# Designing a minibinder against Shewanella TonB

The target is the energy transducer TonB from an unclassified Shewanella.

Target sequence: MKILLLFVVVLLATPQISEAKTRNVYGEVVVTDVEANSATHWQRERQEQPVYPIELARGGVQGCSIVSFDISAGGDTENVEVISSVPNKHLGKYTKKIVKKWNWQSVNDEVITSLEKRTFRIDYCLGGESAAATAAQCKAQVLLNCS

Starting binder sequence: MTKEELEKEADEYIDKLMDDDDGLFESLEKAKEVAKIVAKKLGVNEEDLEIILEVALEYYFYENPSEEDFEKGKEKLKQ

Folding the sequences together gives this model.
Amino acid sequence: MKILLLFVVVLLATPQISEAKTRNVYGEVVVTDVEANSATHWQRERQEQPVYPIELARGGVQGCSIVSFDISAGGDTENVEVISSVPNKHLGKYTKKIVKKWNWQSVNDEVITSLEKRTFRIDYCLGGESAAATAAQCKAQVLLNCS
Amino acid sequence: MTKEELEKEADEYIDKLMDDDDGLFESLEKAKEVAKIVAKKLGVNEEDLEIILEVALEYYFYENPSEEDFEKGKEKLKQ
């Protein structure tokens, strides 16, 4: 009976360290529509925050990128161009990869026959040891110059 | 072709490679493989291969900083 309890305690004490690193729980990707006050025909089909690229998180890479692109008549993202990337062009490549996958839906069920050009800012921040500390750091990050 | 034009074409092809693959720059060996693939695609000479290798290695070093550079980067972002 005592030996069985020791085996149970040992099994429960095995650490789950690898799961704590897989999702980068305390990193955020903040998406900002630079032209939010402009009339637009399109909204993203899925407006949730993108997943932080593991390559950036592993290297502790934070910063921001400004991208421009076209929305096709079919609601596809096309012709993505990196306007700025801080701290370097490497971060902008991951931003381009993220934005290329975006799909759009018509705001008013209109038939749209022309391209719509959009400009977005994406911020990447690795915060503190909690979600609250990360949110506070990301609030500061989105106010930084992204040029 | 100028260095800047070559770098731009290399970056554009890297975008295509990244659309289909992850972890292209996770190791020095993989980054060198990316450089070779891009160089073959662009049909470059030996001098231009060095430029493409520099592009790929720059991406590798940003993803794989030394511990010192990682800590410096974190400290700069807090300023």

All structures and binding effects described here come from computer models, and none has been tested by experiment.

## Helix 3 and the target's H90

The first design makes the replacement E63→L in the binder's helix 3, and predicted affinity decreases sharply. The glutamate packs against the target's E55, H90 and Y94 and hydrogen-bonds to H90 and Y94. Leucine keeps only the packing with E55 and Y94. A bulky, nonpolar side chain may be a poor match for this partly polar spot. The starting design remains the running best.

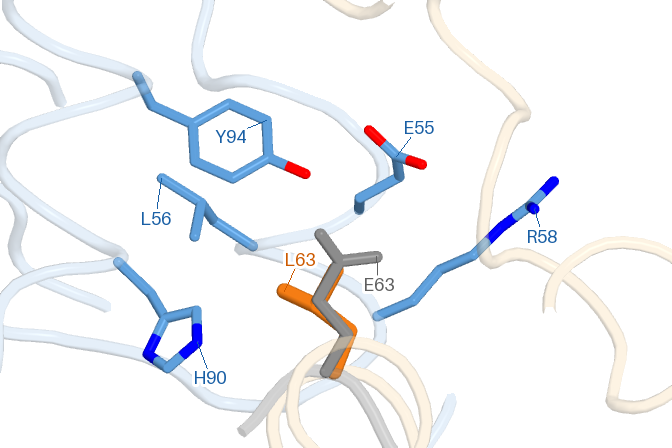
E63→L near the target's E55, H90 and Y94, with the old side chain gray, the new one orange and target residues blue. In every panel, a dashed line is a polar contact in that particular model; the text follows the consensus of the predictions, so the two can differ.

Next door, Y62→F is predicted to boost binding. Tyrosine touches the target's N88 and H90. With phenylalanine the binder shifts, and the ring also reaches L56, V61, L91 and Y94. Losing the hydroxyl probably lets it settle among these largely hydrophobic side chains, where a polar group would be costly to bury. This design becomes the running best.

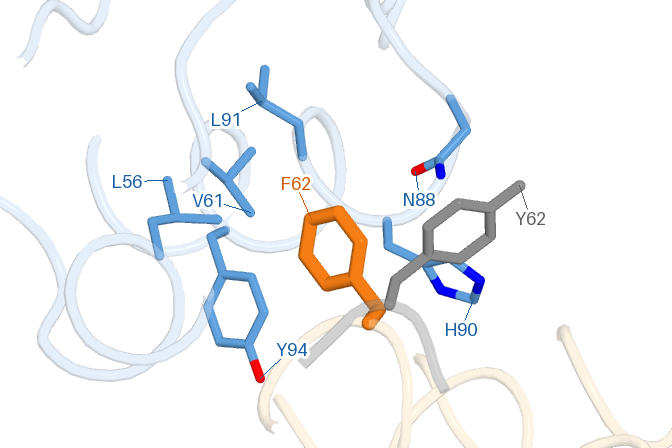
Y62→F with the target's L56, V61, N88, H90, L91 and Y94.

With E58→L, also in helix 3, predicted affinity falls steeply. The glutamate only grazes the target's H90, and the leucine design cannot be placed on the target with confidence. So light a contact does not explain the loss. E58 stays.

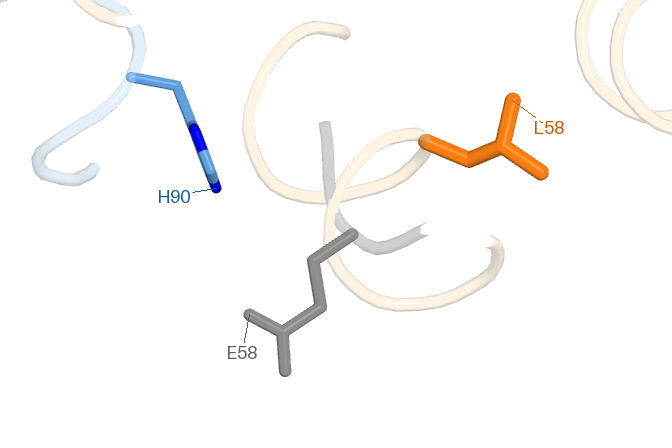
E58→L beside the target's H90, with the variant superimposed on the earlier design's pose.

## The flanking helices and the rim near H90

In the binder's helix 1, D11→Y is predicted to diminish binding greatly. Aspartate forms a salt bridge with the target's K89, whereas tyrosine merely rests against it. The binder's E58 picks up a salt bridge to K89, but E63 loses a backbone hydrogen bond to the target's G59. This lysine seems better served by an acid at position 11, so D11 is retained.

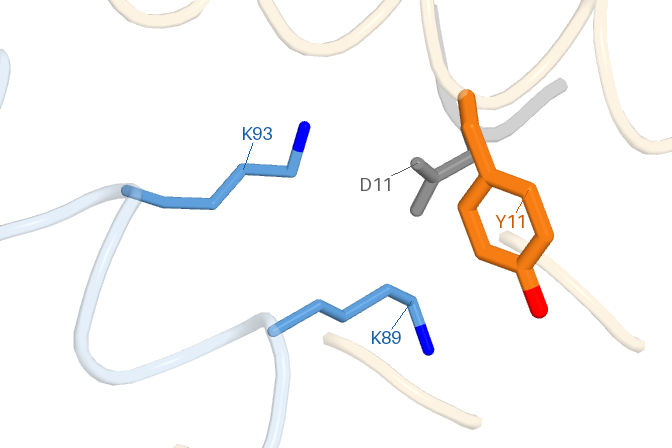
D11→Y with the target's K89 and K93.

Predicted affinity decreases with F70→L in helix 4. Phenylalanine lies against the target's G59 and G60, while leucine hardly reaches G59. Glycines leave their backbone exposed, and the shorter leucine probably cannot extend far enough to cover it. The running best is unchanged.

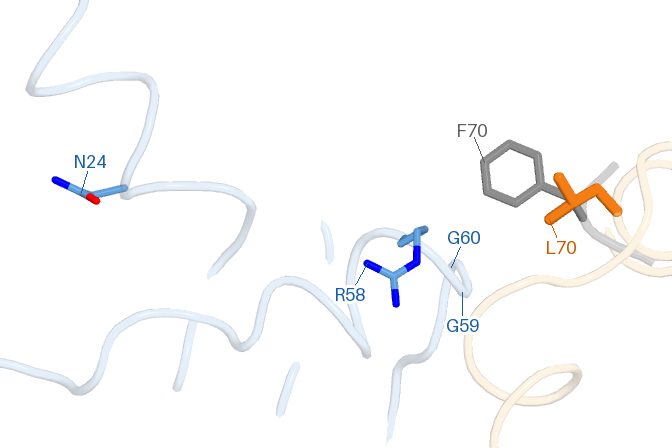
F70→L with the target's N24, R58, G59 and G60.

Back in helix 3, Y59→H leaves predicted affinity about the same. Both rings pack against the target's H90 and K93, which suggests that the smaller one can do the same job. Elsewhere, the binder's D15 loses its salt bridge to the target's K96. With no clear gain, Y59 stays.

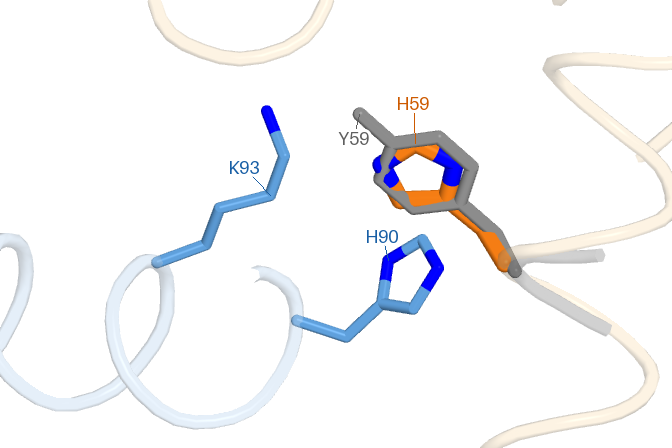
Y59→H with the target's H90 and K93.

The charge reversal E58→K is predicted to diminish binding. Lysine sits more closely against the target's H90 than glutamate does, but the binder shifts. Its loop after helix 1 gains contacts, while F62 loses touch with the target's N88, M18 with K93, and D15 with K96. A positive charge may be unwelcome near this lysine-rich surface, and the replacement is dropped.

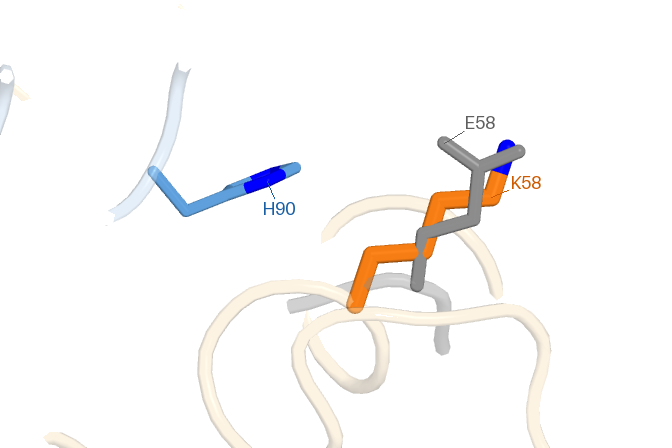
E58→K beside the target's H90.

## The target's surface from I54 to G60

In the loop after the binder's helix 1, E26→F increases predicted affinity. Glutamate only brushes the target's R58, whereas phenylalanine packs against I54, E55 and R58. The ring probably helps by covering the isoleucine and the nonpolar stems of the charged residues. The design comes out ahead even though the binder's E63 and N64 give up polar contacts with R58, and it becomes the running best.

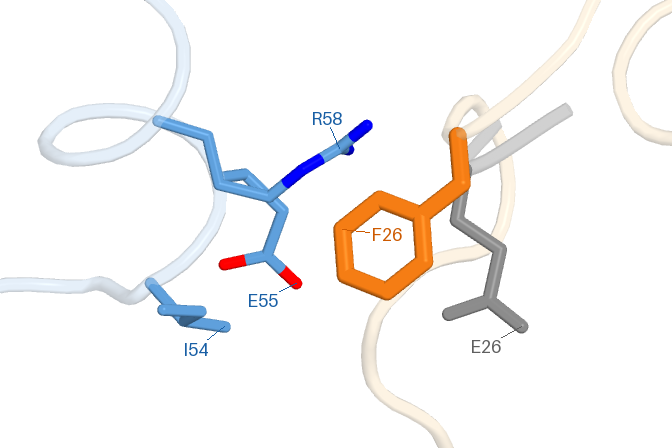
E26→F with the target's I54, E55 and R58.

F70→R is predicted to boost binding as well. In the running best, phenylalanine rests on the target's G60. Arginine keeps that contact and donates a hydrogen bond to the backbone of G59. Further along helix 4, K76 now hydrogen-bonds to the backbone of the target's P87, and L77 meets G63. Together with the leucine result, this suggests that the site rewards reach and a donor for exposed backbone. R70 joins F26 and F62 in the running best.

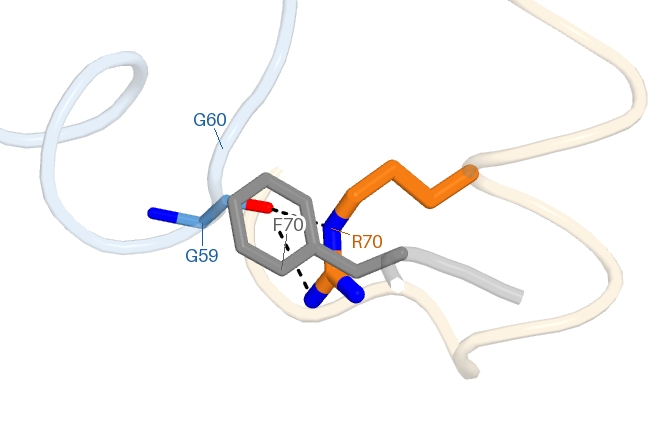
F70→R with the target's G59 and G60, with the old binder superimposed on the new pose.

## Around the target's Y94 and its neighboring loops

Predicted affinity drops sharply with M18→W in helix 1. Methionine packs against the target's K93 and Y94 and has a backbone-mediated hydrogen bond with K97. The tryptophan design yields no reliable bound arrangement, so its contacts cannot be read. A large, rigid ring may not fit where the slim, flexible methionine does. M18 is kept.

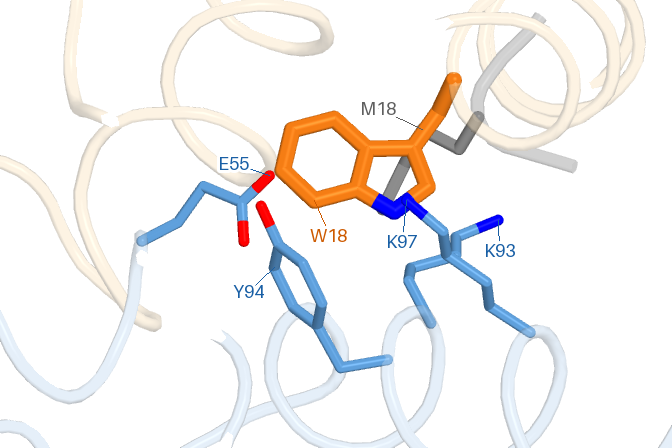
M18→W with the target's E55, K93, Y94 and K97, with the variant superimposed on the earlier design's pose.

The design carrying E58→Y shows a large decrease in predicted affinity. Glutamate skims the target's K89 and H90, and tyrosine makes equally faint contact with N88. The binder's R70 also stops packing on the target's G60. These small changes hardly account for the size of the loss, and the running best stands.

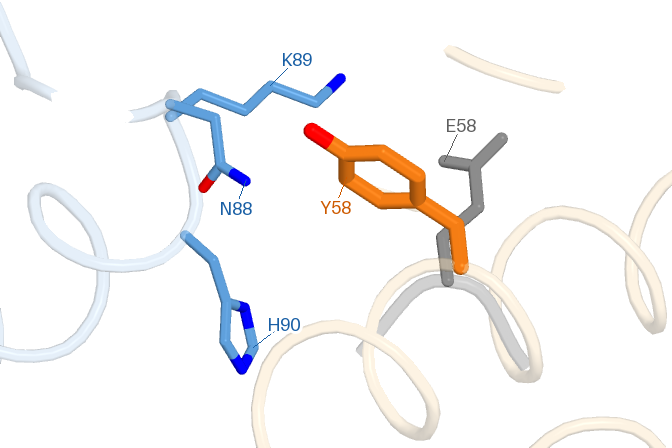
E58→Y with the target's N88, K89 and H90.

F62→H is predicted to diminish binding severely. Histidine hydrogen-bonds to the target's N88 and still touches H90, but it gives up phenylalanine's packing with L56, V61, P87, L91 and Y94. One likely lesson is that a new hydrogen bond does not pay for uncovering a hydrophobic patch. F62 stays.

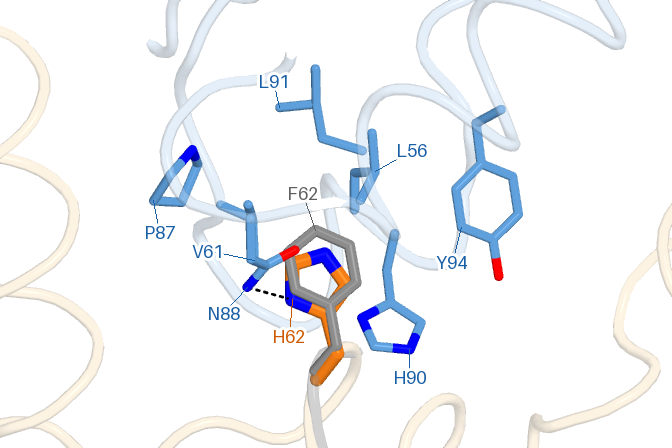
F62→H with the target's L56, V61, P87, N88, H90, L91 and Y94.

In the loop after the binder's helix 3, P65→K lowers predicted affinity by a wide margin. Proline fits against the target's G59 and V61, while lysine scarcely meets G59. The binder shifts, and its G23 and F26 lose their contacts with the target's E55. Proline may supply both a compact packing surface and a stiff turn that positions the rest of the binder, and it is retained.

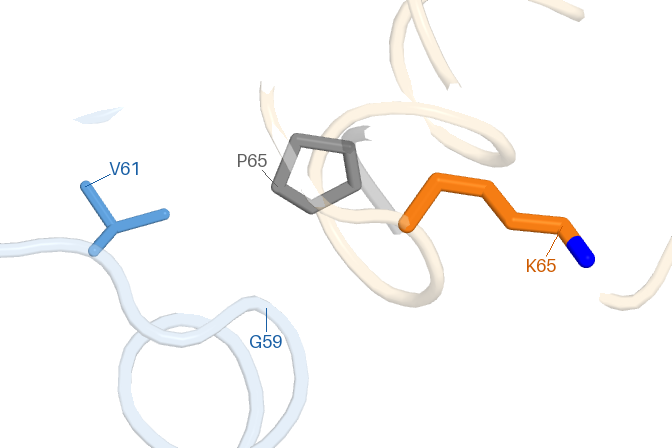
P65→K with the target's G59 and V61.

Predicted affinity is essentially unchanged by E63→S. Serine still touches the target's E55 but lacks glutamate's packing and hydrogen bond with Y94. Meanwhile, the binder's L24 and F25 gain backbone hydrogen bonds to E55. The bond to Y94 therefore looks dispensable here. Leucine's loss on the starting design may owe more to its nonpolar bulk, though the surrounding binder differs. The running best keeps E63.

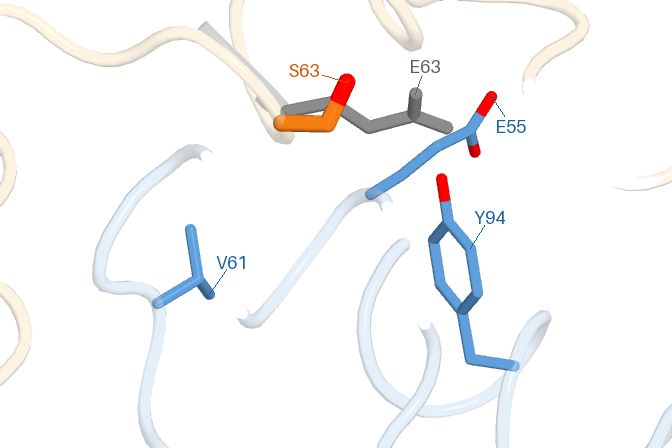
E63→S with the target's E55, V61 and Y94.

## The target's lysine-rich helix and the patch beside it

D22→S, in the loop after the binder's helix 1, has no clear effect on predicted affinity. Aspartate forms a salt bridge with the target's K97 but also lies near the like-charged E55. Serine makes little contact with either. Removing an attraction and a repulsion together may roughly cancel out, and D22 stays.

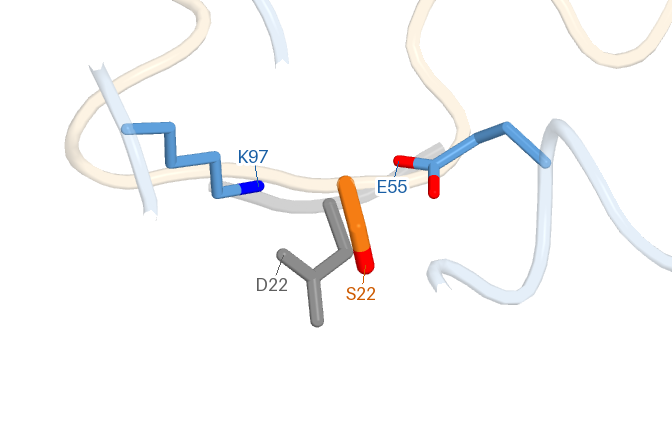
D22→S with the target's E55 and K97.

A steep decrease in predicted affinity follows E58→P. Glutamate's light contact with the target's K89 and H90 gives way to a design with no dependable placement. Proline lacks the backbone NH that a helix needs for hydrogen bonding, so it may distort helix 3, which also carries F62. The replacement is set aside.

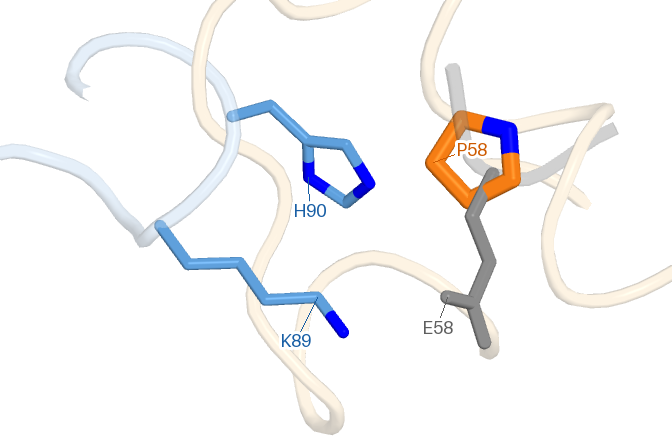
E58→P with the target's K89 and H90, with the variant superimposed on the earlier design's pose.

With D19→I in helix 1, predicted affinity holds about level. Aspartate's salt bridge to the target's K100 is exchanged for packing against K97 and K100 and a backbone hydrogen bond with K101. Lysine has a hydrocarbon stem as well as a charged tip, which may be why either kind of partner serves here. The running best retains D19.

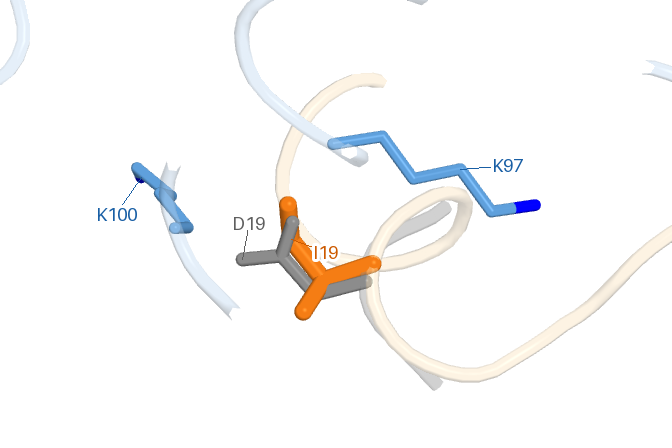
D19→I with the target's K97 and K100.

E58→D is predicted to diminish binding despite preserving the charge. Glutamate grazes the target's K89 and H90, and the shorter aspartate grazes only H90. Among other rearrangements, the binder's M18 loses contact with the target's K93, and D21 with K97. Charge alone thus seems insufficient. Glutamate's length and greater preference for helices may also matter, although the contacts do not settle this. E58 stays.

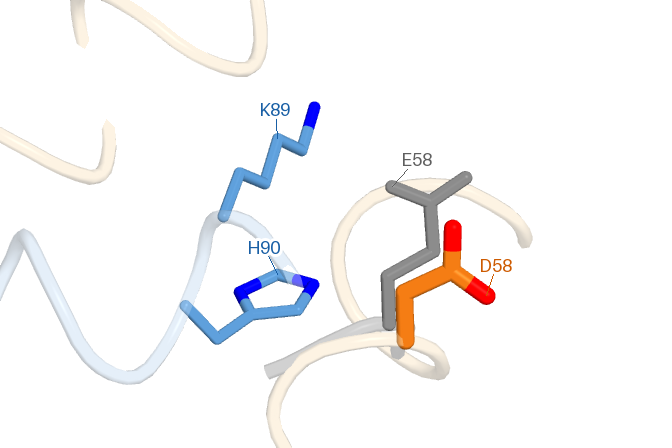
E58→D with the target's K89 and H90.

Predicted affinity decreases greatly with F62→N. Of the target residues that phenylalanine covers, asparagine touches only H90. The binder's E63 gains a hydrogen bond to H90, evidently without making up the difference. As with histidine, a smaller, polar side chain appears unable to fill this hydrophobic site, so F62 is kept.

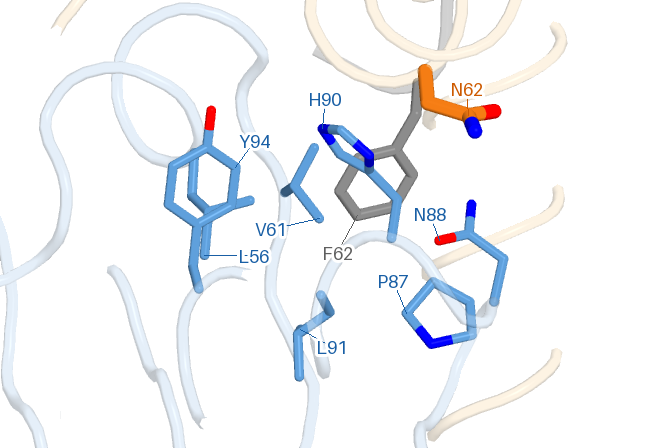
F62→N with the target's L56, V61, P87, N88, H90, L91 and Y94.

## The assembled interface

The best design overall combines Y62→F, E26→F and F70→R. Its predicted affinity is far higher than the starting design's, and its interface is modeled with confidence.

Final binder sequence: MTKEELEKEADEYIDKLMDDDDGLFFSLEKAKEVAKIVAKKLGVNEEDLEIILEVALEYYFFENPSEEDREKGKEKLKQ

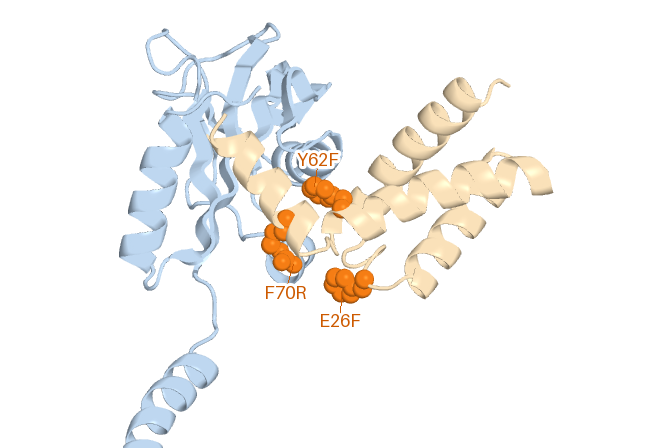
The whole final complex, with the target pale blue, the binder pale orange and side chains that differ from the start as orange spheres.

## What TonB wants from a binder

The predictions favor a nonpolar aromatic ring at binder position 62, set against the target's L56, V61, L91 and Y94. Phenylalanine does better there than tyrosine, histidine or asparagine. They also favor phenylalanine at 26, covering the target's I54, E55 and R58. Along the target's glycine turn, proline at 65 suits G59 and V61, and arginine at 70 offers the length and hydrogen-bond donor to engage the backbone.

Facing the target's lysine-rich helix, the favored arrangement is an acid at 11 for K89 and a flexible methionine at 18 against K93 and Y94. The binder's D15 pairs with K93 and K96, though it is never varied. Glutamate at 58 outperforms every alternative tried despite its faint contacts, so a residue that looks idle is not necessarily free to change. There is more latitude at 19, 22, 59 and 63, where isoleucine, serine, histidine and serine, respectively, each leave predicted affinity about the same.

The modeled results argue against polar side chains at 62, large rings at 11 and 18, leucine at 63 or 70, lysine at 65, and replacing the glutamate at 58.